# Shaping a minibinder against a GNAT family N-acetyltransferase

The starting design is a 93-residue minibinder that lays its first strand alongside a strand of its target, a GNAT family N-acetyltransferase from the Terrabacteria group. Backbone hydrogen bonds join the two strands, while the binder's helices cover neighbouring hydrophobic side chains. All structures and binding outcomes here come from computation, not measurement.

Target: MLENIIPDRCFMLLTDDSGTVLACGLGVLEGEYLGLFNIVTQEKFRNQGYGAKLIKNLLHWGKENGAKNSYL

Starting design: MRIYALVVRDDGTIEILEGAVSKKAARRLFKQMARAFRKQGRARGAMSARARLAEAQLDELVRRAIARGDIDEDDVDDDFDDFAAATPIRIIS

Structure prediction before any mutation:
């Protein structure tokens, strides 16, 4: 079922409208499983939901690309 | 708020997923991401190895995107504040 190939990777970045980076992270799609790594929020923007918003968007990307297992 | 992504496919194809943004702004934003990964990679522990690999992969992907014309090559100062690191989450059904 699984092949020895490089999995799809999504380096994702969340900004405000002025281009200020609020959060960033990495999604790795391995078969039907999406792994989330290196989720980072700017210190001054912590606890404002930006990490959760980034994670939600990574989950959406994974689902659009074949992930079927996307629990956090 | 806006989402930008640099996606590498299993065949090595690179895609930019984003709302409307200039090619200069995209370069600056992904460069800031790479610096956040570099800071995370200076920490001790298992997470630092993944962060160093992520930085190296992102730098290479940005260079390839510049060569393809998807992102403009530009001189952009690093004015990004330190990121607060979060614990990685792996999704398993």
């Amino acid at each position: 079922m699984l092949e020895n190939i490089i999995p799809d990777r999504c380096f994702m970045l969340l900004t405000d409208d002025s281009g200020t980076v609020l959060a960033c992270g990495l999604g790795v799609l391995e078969g039907e499983y999406l792994g989330l790594f290196n989720i980072v929020t700017q210190e001054k923007f912590r606890n404002q939901g930006y990490g959760a918003k980034l994670i939600k968007n990574l989950l959406h990307w994974g689902k659009e690309n074949g992930a079927k297992n996307s629990y956090l | 708020m806006r989402i930008y992504a640099l996606v590498v496919r299993d065949d090595g194809t690179i895609e930019i997923l984003e709302g409307a943004v200039s090619k200069k702004a995209a370069r600056r934003l992904f460069k800031q991401m790479a610096r956040a990964f570099r800071k995370q990679g200076r920490a001790r522990g298992a997470m630092s190895a993944r962060a160093r690999l992520a930085e190296a992969q992102l730098d290479e992907l940005v260079r390839r995107a510049i060569a393809r014309g998807d992102i403009d090559e530009d001189d952009v100062d690093d004015d990004f504040d330190d990121f607060a690191a979060a614990t990685p989450i792996r999704i398993i059904s």

Each step makes changes to the binder and is compared with the reference, the best design so far.

## The first strand and the helices around it

What does R2N + L17M + D81Y do? R2 pairs its backbone with target T15 and forms a salt bridge with target D17, while L17 and D81 only graze target W61 and Q42. The combination is expected to reduce affinity, and no reliable pose emerges. Asparagine cannot form that salt bridge, which may contribute.

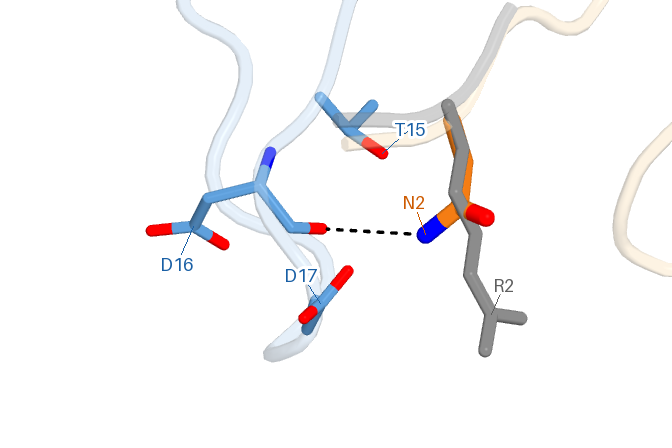
R2N beside target T15, D16 and D17, with the old side chain gray, the new one orange and target residues blue. In every panel, a dashed line is a polar contact in that particular model; only those that persist from model to model count as bonds in the text.

How does the strand take A5W + V8Y? A5 rests on target M12, and V8 meets target R9 through both backbone and side chain. Affinity is expected to fall, with the binder's placement uncertain. Two large rings may crowd the paired strands.

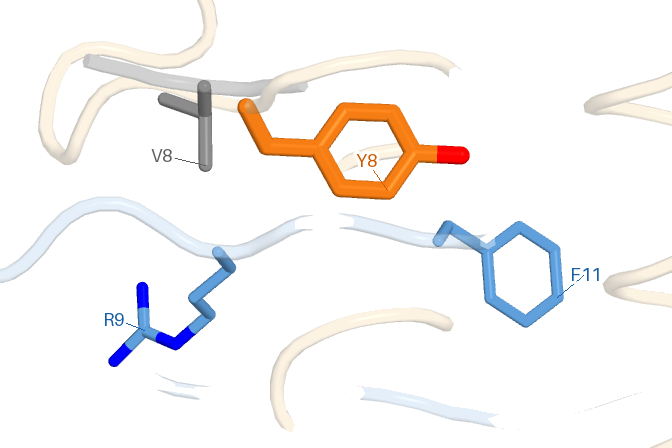
V8Y near target R9 and F11.

What about R2Y + M33Y + D81N? Besides the contacts of R2 and D81, this involves M33, which nestles against target F11, M12, L13 and C24. The expected result is reduced affinity, without a dependable pose. A rigid tyrosine may fit poorly where methionine can bend.

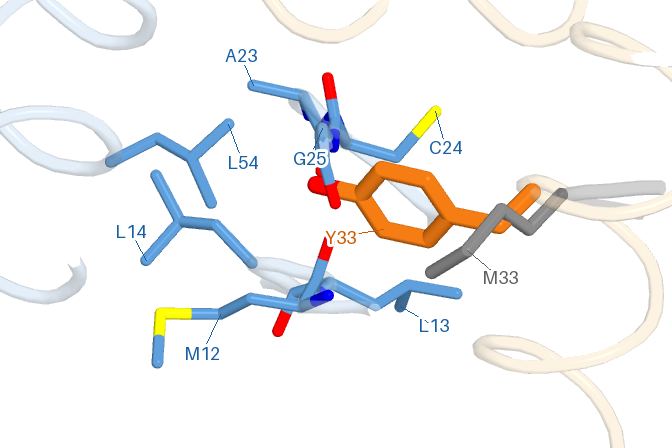
M33Y, laid onto the earlier design's pose, near target M12, L13 and C24.

Does V8Q + M33W suit the same surfaces, target R9 for V8 and the patch around target L13 for M33? It is expected to reduce affinity and leaves the docking unresolved. Both aromatic replacements of M33 may be too bulky, though neither is tested alone.

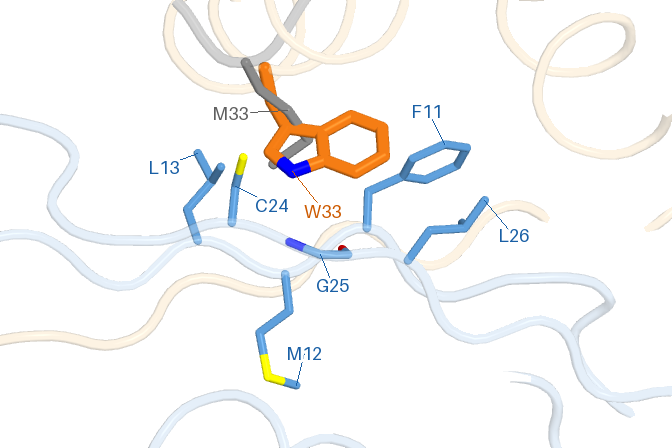
M33W among target F11, M12, L13 and C24.

Where does V8I + D81G lead, with V8 lying on target R9 and D81 skimming target Q42? Expected affinity drops, and no convincing complex forms. Isoleucine is only a little larger than valine, but glycine could loosen the third helix.

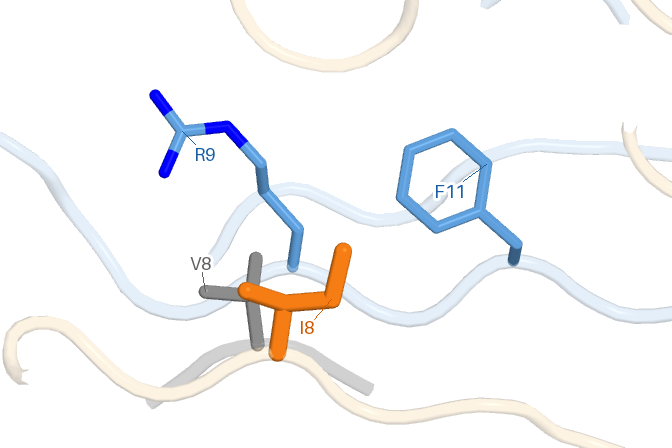
V8I beside target R9 and F11.

What happens with V8K + D81H + A85F, which alters those two sites and A85's faint contact with target I39? This too is expected to reduce affinity, with no settled pose. Lysine would bring a positive charge near target R9, so repulsion is plausible.

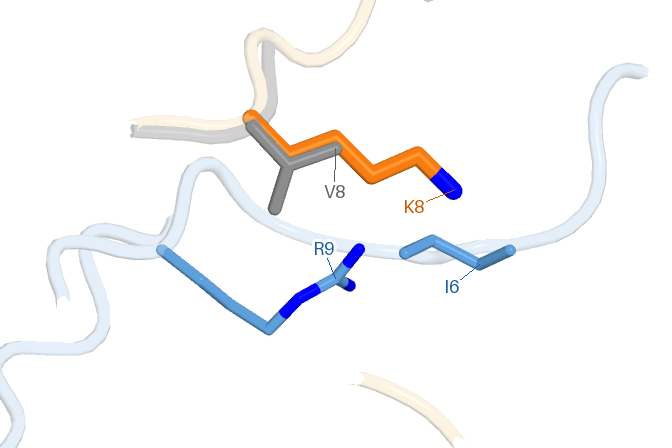
V8K near target I6 and R9.

How does A5L + L29R + A84K fare? A5 touches target M12, L29 lies on target L13 and T15, and A84 brushes target I39. Lower affinity is expected, and the arrangement is uncertain. Arginine may be a poor substitute on a partly hydrophobic surface.

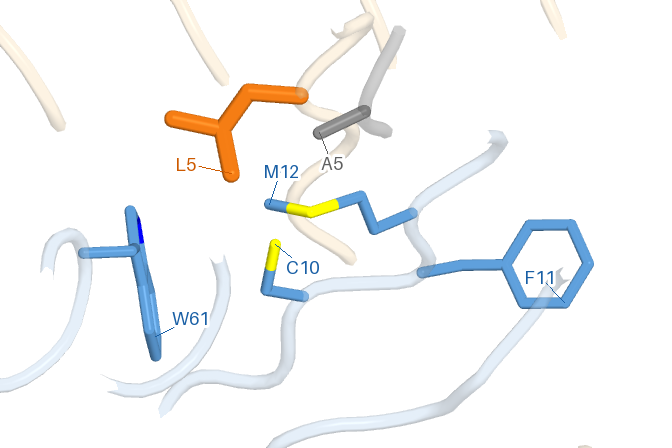
A5L near target C10, F11, M12 and W61.

## The second helix and the tail

What comes of L6I + L61M + I89M? L6 pairs its backbone with target F11, L61 leans on that residue's ring, and I89 meets target L72. Though chemically mild, the changes are expected to reduce affinity and yield no trustworthy pose. The old contacts do not reveal why.

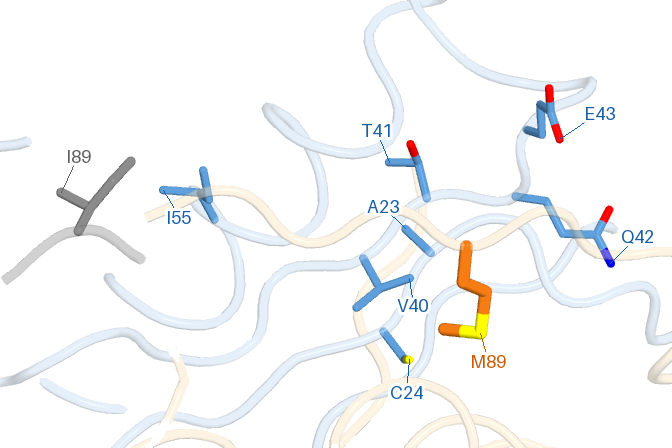
I89M, laid onto the earlier design's pose, near target V40, T41, Q42 and E43.

And K23R + Q57E + I89N? K23 has no lasting target contact, Q57 grazes target R9 and F11, and I89 still meets target L72. The set is expected to enhance affinity and becomes the reference. E57 settles against target R9 and F11, forming a salt bridge with the arginine, and binder Q40 reaches target V40. Neither R23 nor N89 holds a steady contact. The new charge pair is a likely contributor, though it is not isolated.

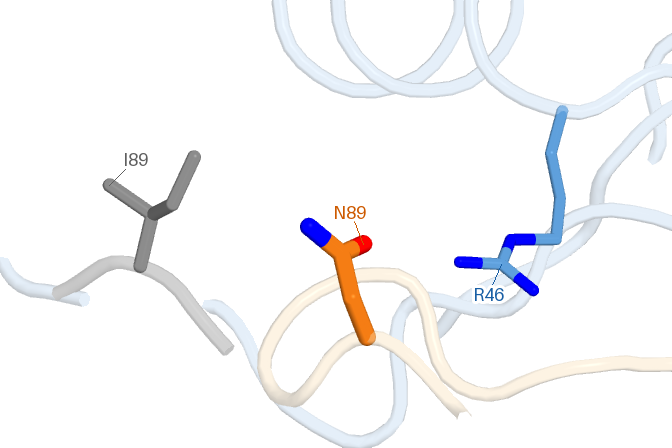
I89N near target R46, with the old binder laid onto the new pose.

## Along the paired strands

What follows from I3R + L29F? I3 sits against target M12, L14 and N57, and L29 against target L13. Expected affinity falls sharply, and the model cannot place the binder reliably. A long, charged arginine probably suits the mostly hydrophobic site around position 3 poorly, though the phenylalanine may also matter.

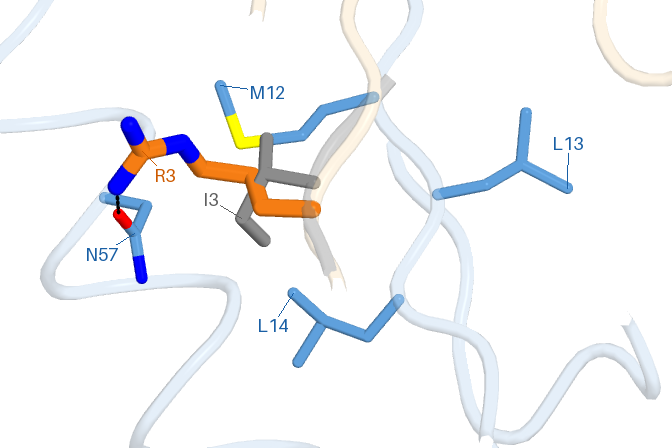
I3R among target M12, L13, L14 and N57.

What does V8D do alone, where valine lies against target R9 and pairs with its backbone? It is expected to enhance affinity and is carried forward. Binder D8 keeps the backbone bond and adds a salt bridge to target R9. Binder E57 no longer presses on that arginine, and binder F83 leaves target V21 and Q42. Charge matching is the likely benefit: the tyrosine, glutamine, isoleucine and lysine tried here, each alongside other changes, offered no negative charge.

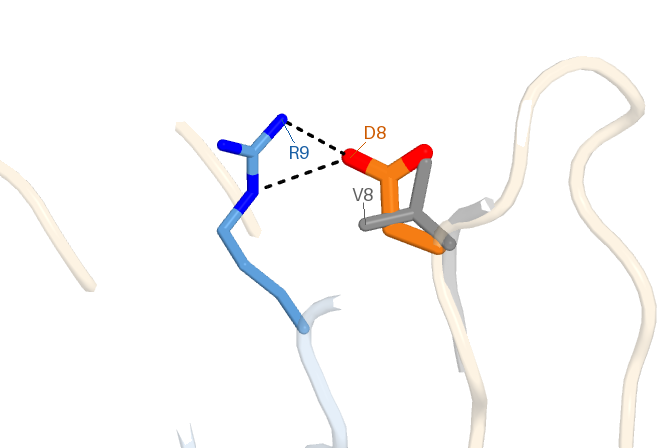
V8D beside target R9.

How about R2S + L29I + I92Q? In this reference, R2 pairs its backbone with target T15, L29 only skims target L13, T15, G19 and V21, and I92 has no regular partner. The set is expected to reduce affinity. S2 keeps the backbone bond, I29 rests on target L13, and Q92 stays unengaged, so the contacts do not explain the decline.

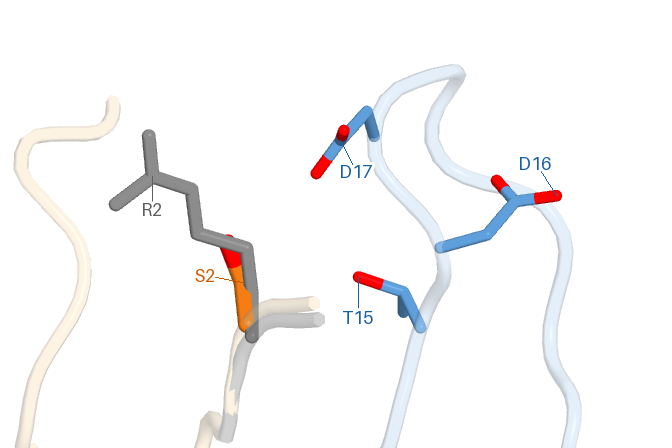
R2S near target T15, D16 and D17.

What is the effect of R2H + L17Q + A54Q? R2 bonds to target T15, L17 makes no consistent contact, and A54 lightly touches target F11, L26 and N38. A large reduction in affinity is expected, with no credible pose. Glutamine could crowd position 54 or unsettle the fold at position 17. Every replacement of R2 accompanies a predicted loss, but none is tested alone.

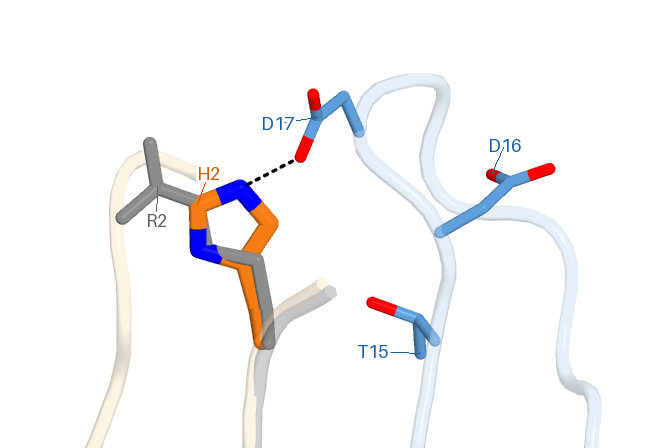
R2H near target T15, D16 and D17.

How does the interface respond to L6I + Q40R? L6 pairs with target F11, while Q40 hydrogen-bonds to target N38 and lies against it and target V40. The pair is expected to reduce affinity greatly and leaves the pose in doubt. Arginine may be too long for the site, although L6I, now in a second losing design, could also be responsible.

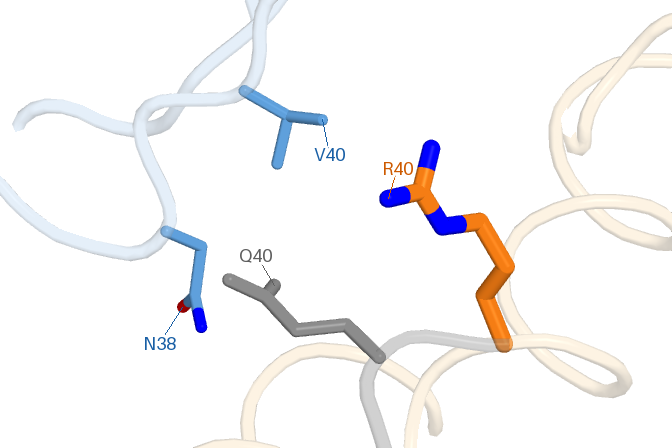
Q40R, laid onto the earlier design's pose, beside target N38 and V40.

## The loops, helix faces and strand ends

What does D10G + R90F bring? D10 touches target I6, and R90 has no stable partner on the target. Enhanced affinity is expected, making this the new reference. The G10 backbone hydrogen-bonds to target D8, and F90 lies on target V40. Binder M47 also reaches target F37, and binder E57 again presses on target R9. Removing an acid near target D8 and adding a hydrophobic contact may both help.

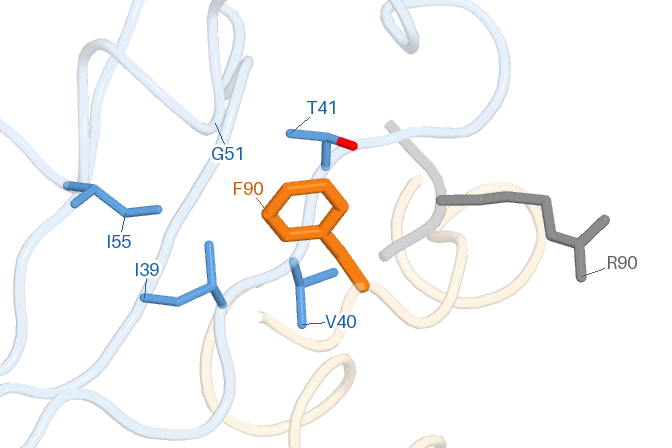
R90F near target I39, V40 and T41, with the old binder laid onto the new pose.

What happens under R50K + A86L, given that R50 rests on target F37 and A86 grazes target E43? Affinity is expected to drop steeply. K50 only brushes target F37 and N38, and L86 finds no steady contact. Binder M47 loses target F37, and binder Q40 loses its hydrogen bond to target N38. Arginine's broad, flat end may cover the aromatic ring better than lysine can.

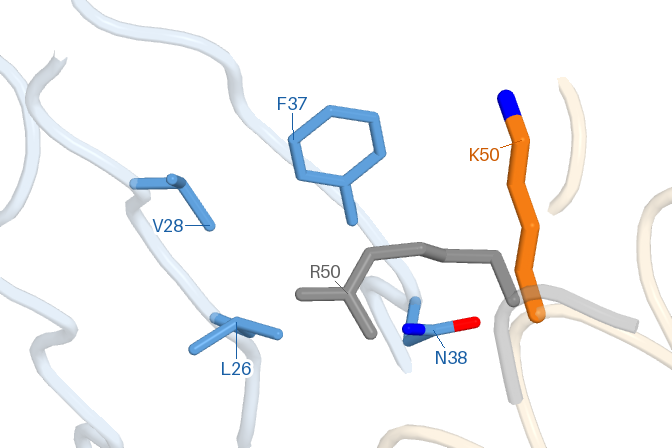
R50K near target F37 and N38.

Where does F30L + F37E + L58S leave the binder? F30 lies on target L13, binder F37 on target F11 and N38, and L58 on target F11. The changes are expected to reduce affinity severely, and no clear pose remains. An acid and a small polar residue probably strip the hydrophobic cover from target F11.

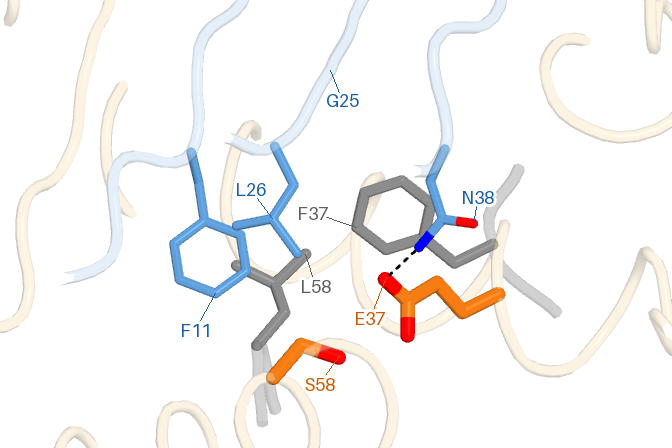
F37E and L58S near target F11, G25, L26 and N38.

What of M1F + A51W? M1 touches target L14, L22, Y50 and K53 and makes a backbone hydrogen bond to target D17, while A51 skims target N38. Expected affinity goes down. F1 keeps the side-chain contacts but not the bond, and W51 reaches target N38 and V40. Binder Q40 loses target N38, and binder D8 loses its salt bridge. Tryptophan may win its contacts by displacing Q40.

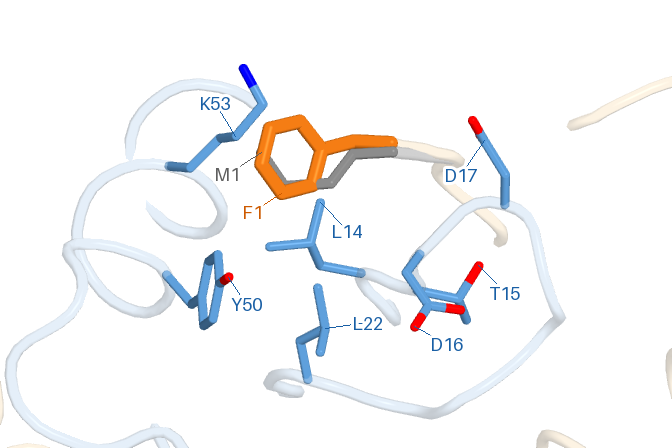
M1F among target L14, D17, L22, Y50 and K53.

How does I3V + Q40I + I91V play out? I3 meets target M12, L14 and N57, Q40 touches target V40 and hydrogen-bonds to target N38, and I91 has no persistent contact. The set is expected to enhance affinity and is kept. V3 gives up target L14, and I40 retains both neighbours without the hydrogen bond. V91 pairs its backbone with target T41 and touches target E43 and R46, while binder N89 hydrogen-bonds to target E43. Binder F37 gains target G25, and M1 loses target L22. The newly anchored tail may outweigh the losses, but no single change can take the credit.

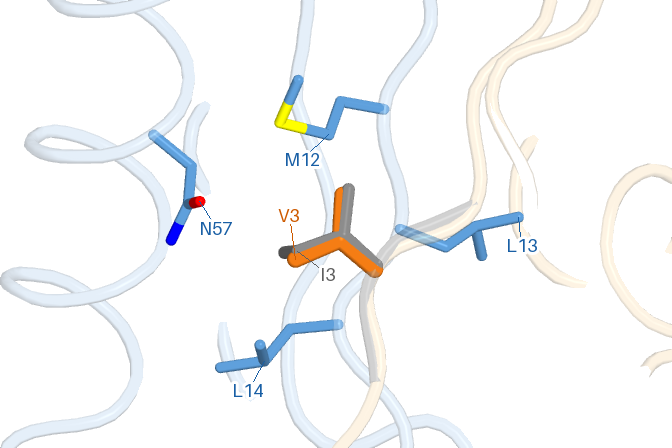
I3V near target M12, L14 and N57.

## What the target wants

The best design combines I3V + V8D + D10G + K23R + Q40I + Q57E + I89N + R90F + I91V. Its modelled interface is confident, and its expected affinity is far above that of the start.

Final design: MRVYALVDRGDGTIEILEGAVSRKAARRLFKQMARAFRKIGRARGAMSARARLAEAELDELVRRAIARGDIDEDDVDDDFDDFAAATPNFVIS

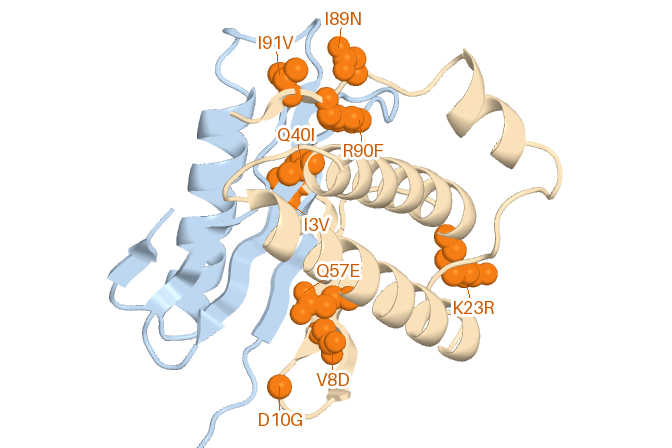
The whole final complex, with the target pale blue, the binder pale orange and side chains that differ from the start as orange spheres.

The predictions favor a binder that pairs backbones in two places: positions 2, 4, 6 and 8 along target T15 to R9, and positions 89, 91 and 93 along target E43 to I39. They favor acids at binder positions 8 and 57 facing target R9, with the clearest evidence at position 8. Glycine at 10 fits beside target D8, and arginines at 2 and 50 meet target D17 and F37.

Around target F11 and L13, the predictions favor keeping the binder's hydrophobic L29, F30, M33, F37, L58 and L61. Compact hydrophobic side chains suit positions 3 and 40, and phenylalanine at 90 covers target V40. They disfavor large rings at 5, 33 and 51, arginine at 3, 29 and 40, lysine at 8 and 50, and polar replacements over target F11, although each of these warnings rests on changes made in combination.